Student: The target is an N-acetylmuramoyl-L-alanine amidase from Eubacteriales: MTMGVNCGHTIGGAGYGAVGFIKESNHTRLVGYALMEKLRAAGAKVVDCTVDKANTQAEYLVAAVALANREDLDWFISIHFNASAAHTGQGVEVYTYEGRQYQNALDVCSNIAAYGFKNRGVKAGTALYVIKNTKAKAILIEVCFCDNGQDVALYNRIGGADTIAQAILTAFTIRQ

The starting design is a 66-residue minibinder: MTEQERLFNKAYELYKKSGKDVIEFDFNGEKYTFQVNVEEEDDKDVFYFKDQLSITSYSIERRKRR

Predicted structure:
């Protein structure tokens, strides 16, 4: 099984992620690299699709997709933390092409929600750049809202990135 | 009303007009593309807006007519 993993956003400058109680760009990498390590330990080939720097946000997205499309992936997984304009959003959601209800995507939502996060479900992400333009089956995971104090407190309390990465791993390796 | 609120209210109005789940428009000199998802509840609809760049999300609730 060959998996592509994208730690969402650049680490600074153009393409940098949301900033809330935690910095999204830092925590996508904490989760994503833990997931890559766990996938490799489970016997998967893992392609790191992370892009740390780009001149524009559009160039970041093009570069991430180019990495994902270099190989025939069974899945492409993009790791994100959410933010909302009103700072009132809570919970986990997963985006797929046309909102396809893949069991793996549903299991990511339920596995993470089982720790106490609101389960916002699997949503249509057809217009999201990395979902639209990758050739593999793609999911974009919004772990929780980095700008919501309850979500961040819960994320830290359950063990943070390692716990989240395990929940994601379980959604994919059990199916194999 | 903040600039962000004006941005998302415009996205909502364009969604209402077109019925399309992907909305593109210019706002304050910048081009935006949003993915729209709708959850239907008993007495309201919740409209979720996510930009194609995966940075910002927003939700709008509208009460259903009875």
């Amino acid at each position: 099984m060959t998996m592509g993993v994208n730690c969402g956003h650049t680490i600074g400058g153009a393409g940098y992620g949301a900033v809330g109680f935690i910095k999204e760009s830092n925590h996508t990498r904490l989760v994503g690299y833990a997931l890559m390590e766990k996938l490799r330990a489970a016997g998967a080939k893992v392609v790191d699709c992370t892009v740390d720097k780009a001149n524009t946000q559009a160039e970041y997205l093009v570069a991430a997709v180019a990495l994902a499309n270099r190989e025939d992936l069974d899945w492409f997984i993009s790791i994100h933390f959410n933010a909302s304009a009103a700072h009132t959003g809570q919970g986990v959601e997963v985006y797929t092409y046309e909102g396809r209800q893949y069991q793996n995507a549903l299991d990511v939502c339920s596995n993470i929600a089982a720790y106490g996060f609101k389960n916002r479900g699997v949503k249509a992400g057809t217009a999201l750049y990395v979902i639209k333009n990758t050739k593999a089956k793609a999911i974009l995971i919004e772990v929780c809202f980095c700008d919501n104090g309850q979500d961040v407190a819960l994320y830290n309390r359950i063990g943070g990135a390692d716990t989240i990465a395990q929940a994601i791993l379980t959604a994919f390796t059990i199916r194999q | 009303m903040t600039e962000q609120e004006r941005l998302f209210n415009k996205a909502y109005e364009l969604y209402k007009k077109s019925g399309k789940d992907v909305i593109e428009f210019d706002f304050n000199g910048e081009k935006y593309t949003f993915q729209v998802n709708v959850e239907e509840e008993d007495d309201k609809d919740v409209f979720y807006f996510k930009d194609q760049l995966s940075i910002t999300s927003y939700s709008i609730e509208r009460r259903k007519r009875r």

Where do they meet?

Tutor: Mainly along the binder's strands. Its Q35 and N37 hydrogen-bond to the target backbone between A124 and A127, its K50 forms a salt bridge with target E142, and its S57 pairs backbones with target A83 and A85. All structures and outcomes here are computed predictions, not experimental measurements.

Student: Is Y48W, in the binder's third strand, beneficial, detrimental or neutral?

Tutor: Beneficial, by prediction. Tyrosine only grazes target R120 and K123, whereas tryptophan rests against S84 and R120, probably because its broader ring spans that surface. This design becomes the parent sequence, the basis for further substitutions and comparisons.

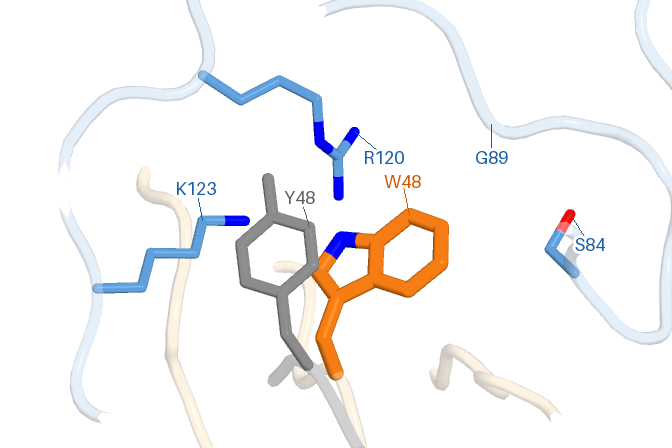
Y48W is shown with the old side chain gray, the new one orange, and target S84, G89, R120 and K123 blue. Throughout, dashed lines are the polar contacts of just the one model drawn; the text follows the consensus of the predictions, so the two can differ.

Student: Would L53P, in a binder loop, compromise the hold on the target?

Tutor: Yes, the predicted hold is far weaker. Leucine contacts target Q57 and L61, and its backbone hydrogen-bonds to Q57. Proline may distort the loop, but this design cannot be placed reliably, so its contacts are unknown. L53 stays.

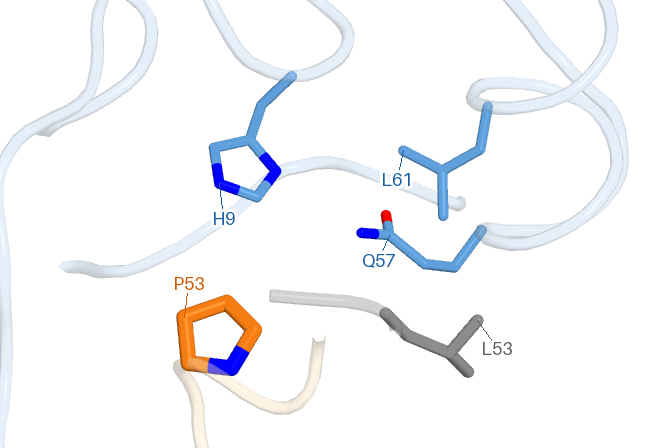
L53P is overlaid on the parent's pose beside target H9, Q57 and L61.

Student: Does W48F leave binding unchanged?

Tutor: No, predicted binding falls sharply. Phenylalanine keeps target R120 but loses S84, and binder L53 loses its backbone hydrogen bond to target Q57. The smaller ring apparently covers too little, so W48 stays.

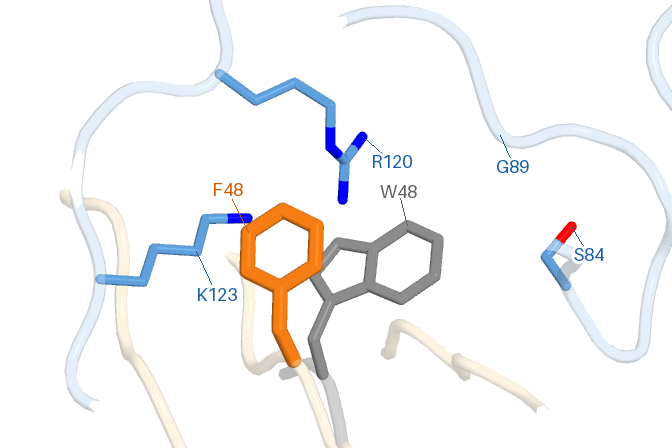
W48F is shown with target S84, G89, R120 and K123.

Student: Should L53T be avoided?

Tutor: No, it boosts predicted binding and joins the parent sequence. The smaller, polar threonine still touches target Q57, but loses the backbone hydrogen bond and the contact with target L61. These contacts don't explain the gain.

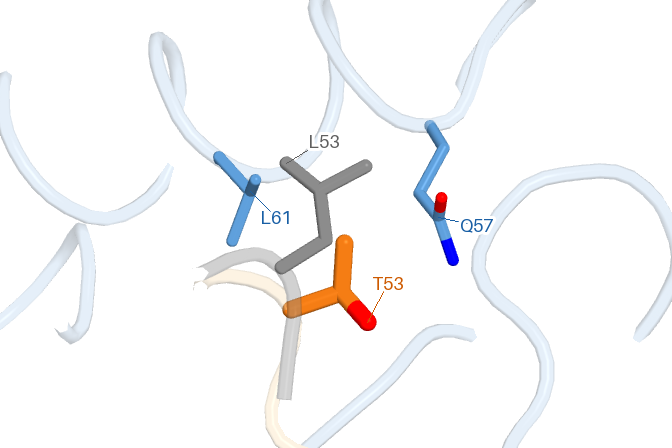
L53T is shown with target Q57 and L61.

Student: Is complex formation favoured or disfavoured by E39Q, in the binder's second strand?

Tutor: Disfavoured, as modelled. Glutamate forms salt bridges with target R120 and K123, despite lying near the target's negative E93. Glutamine merely brushes target K118, R120 and K123, suggesting that the charge matters. E39 stays.

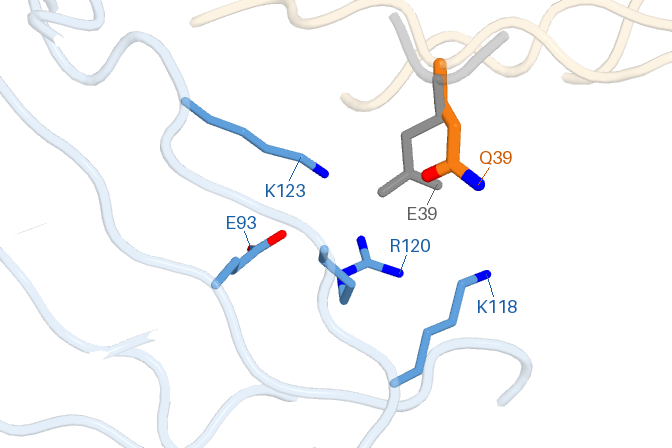
E39Q is shown with target E93, K118, R120 and K123.

Student: True or false: W48E would cost the binder some binding.

Tutor: True, a loss is predicted. In the parent sequence, tryptophan lies against target S84, G89 and R120. Glutamate instead forms salt bridges with R120 and K123, but approaches target E93, while binder E39 loses its bridge to R120. The new charge pairs seem not to repay the lost packing, and W48 stays.

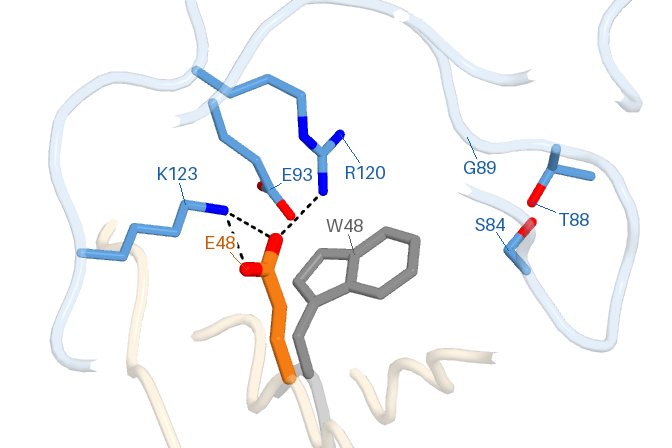
W48E is shown with target S84, G89, E93, R120 and K123.

Student: Which label fits S57K, in the binder's fourth strand: beneficial, detrimental or neutral?

Tutor: Roughly neutral, by prediction. Both residues pair backbones with target A83 and A85. Lysine adds a salt bridge to target E93, a hydrogen bond to Y95 and contact with F145, but nears the positive R120 and K123. Gains and repulsion may cancel. The parent sequence keeps S57.

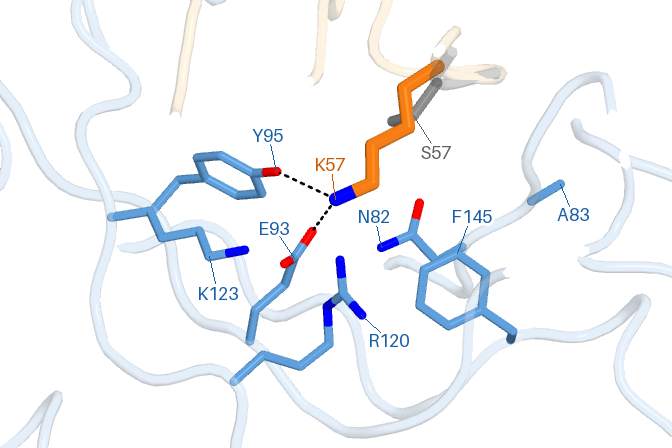
S57K is shown with target A83, E93, Y95, R120, K123 and F145.

Student: Would N37H, in the second strand, compromise the binder's hold?

Tutor: Yes, the hold is expected to weaken. Histidine preserves asparagine's contact with target K123 and hydrogen bond to the A124 backbone, and adds packing against Y95 and A124. However, binder E39 stops packing against target K123, so the ring may crowd its neighbour. N37 stays.

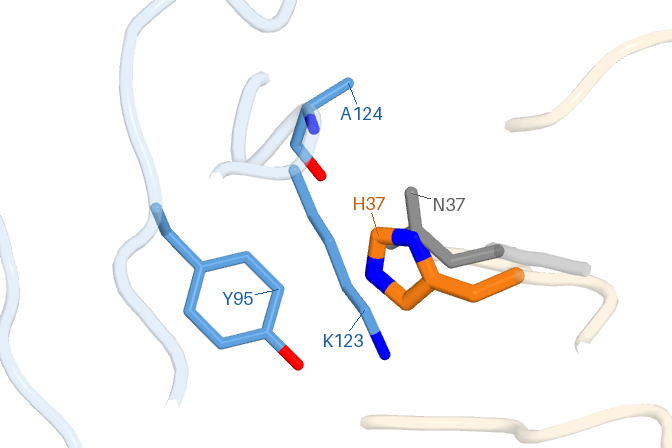
N37H is shown with target Y95, K123 and A124.

Student: Does E39R leave binding unchanged?

Tutor: No, computed binding drops a long way. The salt bridges vanish, and a positive charge now sits near target K118 and K123, probably repelling them. Binder W48 also trades target S84 for Y95 and K123. E39 stays.

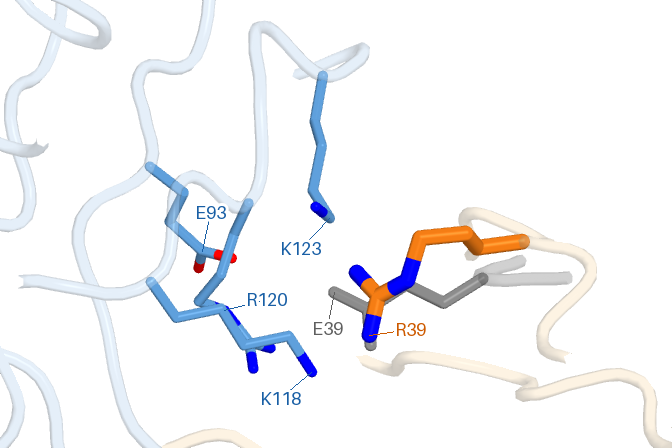
E39R is shown with target E93, K118, R120 and K123.

Student: Should I55Y, in the binder's fourth strand, be avoided?

Tutor: No, predicted binding improves. Isoleucine touches target H9, whereas tyrosine nestles against H80, L128 and L140 and hydrogen-bonds to the V130 backbone. A ring with a polar tip seems to suit this largely nonpolar patch. Elsewhere, binder Q52 gains a hydrogen bond to the target's A127 backbone, and binder T53 shifts its packing from target Q57 to L61. Y55 joins the parent sequence.

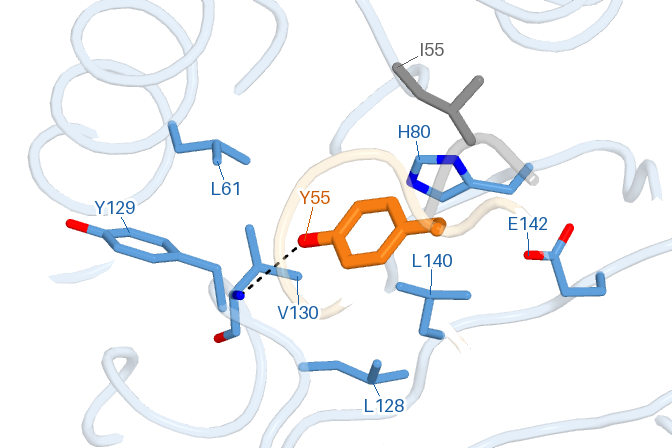
I55Y is shown with target L61, H80, L128, V130 and L140.

Student: Does D51M, in the binder's third strand, favour or disfavour complex formation?

Tutor: It is predicted to disfavour it strongly. Either residue scarcely reaches target L128, so direct contacts don't explain this. Binder K50 and Y55 lose packing against target E142 and L128 respectively, hinting that aspartate helps position its neighbours. D51 stays.

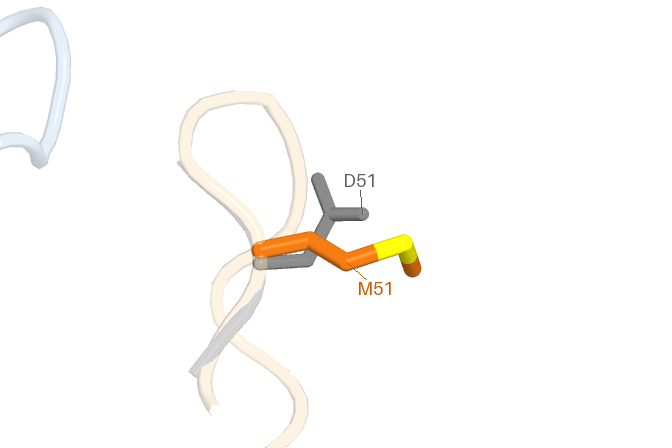
D51M is shown with no target residue close enough to draw.

Student: True or false: E39K would cost some binding.

Tutor: True, and the predicted loss is large. Lysine finds no lasting target contact, and binder Q52 loses its hydrogen bonds to target A127 and Y129. Reversing the charge probably keeps the side chain away from target R120 and K123. E39 stays.

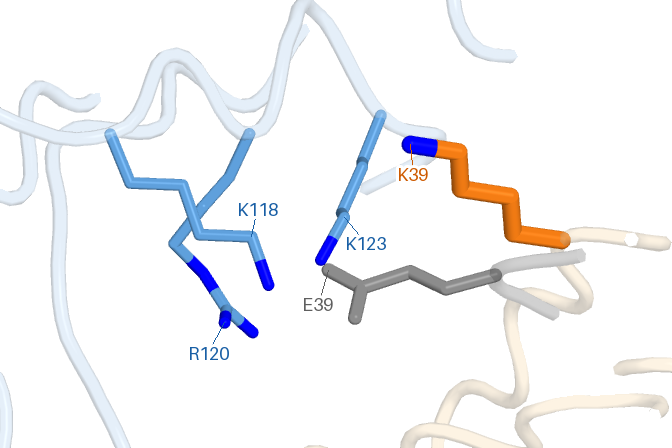
E39K is shown with target K118, R120 and K123.

Student: Is E39D beneficial, detrimental or neutral?

Tutor: About neutral, as modelled. Aspartate is shorter but keeps the salt bridges with target R120 and K123, suggesting that charge matters more than length. The parent sequence retains E39.

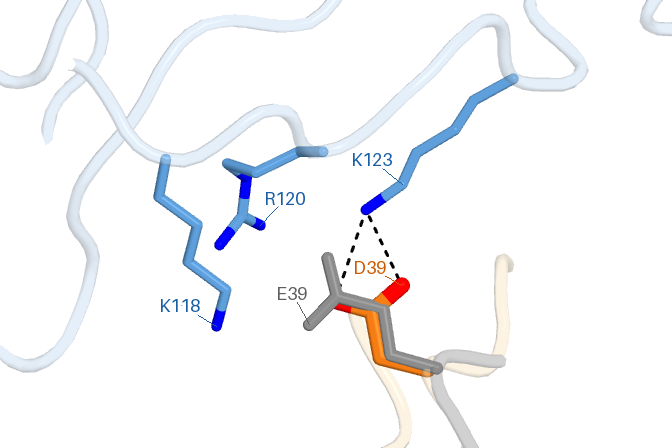
E39D is shown with target K118, R120 and K123.

Student: Would E39I compromise the hold?

Tutor: Yes, a weaker hold is predicted. Isoleucine leans on target K123 but cannot form salt bridges. Binder W48 gains hydrogen bonds to target E93 and Y95, apparently too little compensation. E39 stays.

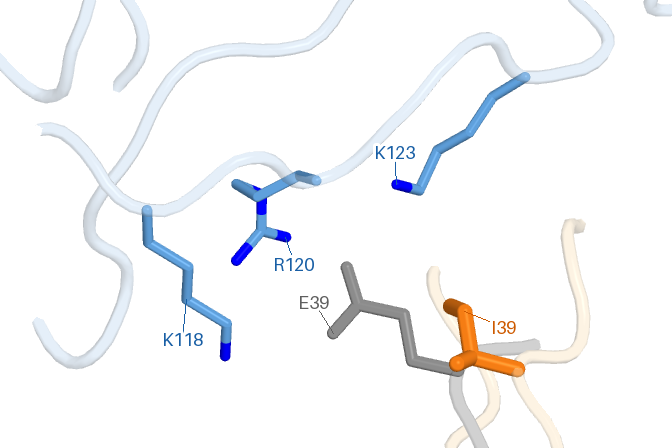
E39I is shown with target K118, R120 and K123.

Student: Does K50L, in the binder's third strand, leave binding unchanged?

Tutor: No, predicted binding falls steeply. Leucine preserves contact with target Y95 and L128 but loses lysine's salt bridge to E142 and hydrogen bond to N82. The site seems to need the charged tip as well as the nonpolar stem. K50 stays.

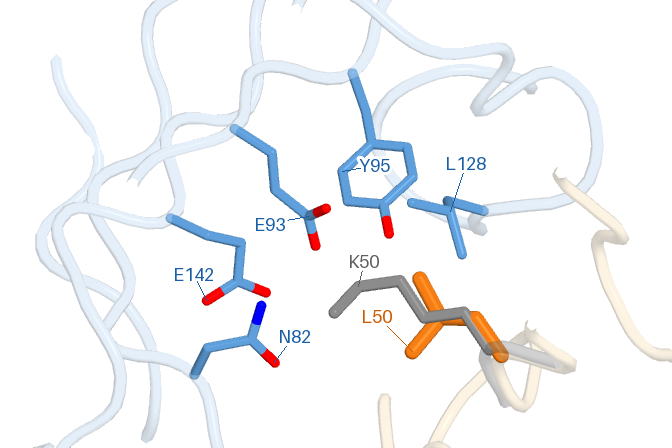
K50L is shown with target N82, Y95, L128 and E142.

Student: Which design is best overall?

Tutor: The one carrying Y48W, L53T and I55Y, which is predicted to bind far better than the start and has a confidently modelled interface: MTEQERLFNKAYELYKKSGKDVIEFDFNGEKYTFQVNVEEEDDKDVFWFKDQTSYTSYSIERRKRR

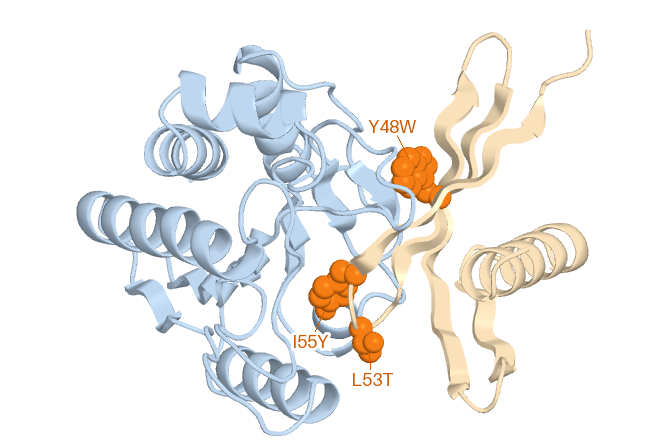
The final complex is shown with the target pale blue, the binder pale orange, and the side chains from Y48W, L53T and I55Y as orange spheres.

Student: What does this target want from a binder?

Tutor: The predictions favour tryptophan at binder position 48 against target S84, G89 and R120, and tyrosine at 55 against target H80, L128 and L140. They favour complementary charges too: glutamate or aspartate at binder 39 for target R120 and K123, and lysine at binder 50 for target E142. Binder Q35, N37, Q52 and S57 supply hydrogen bonds to the target backbone, while binder T53 and D51 are preferred for less clear reasons.

On the binder, the predictions argue most strongly against a positive charge at 39, phenylalanine at 48, leucine at 50, methionine at 51 and proline at 53. They also disfavour glutamine or isoleucine at 39, glutamate at 48 and histidine at 37, even though the last two make new contacts.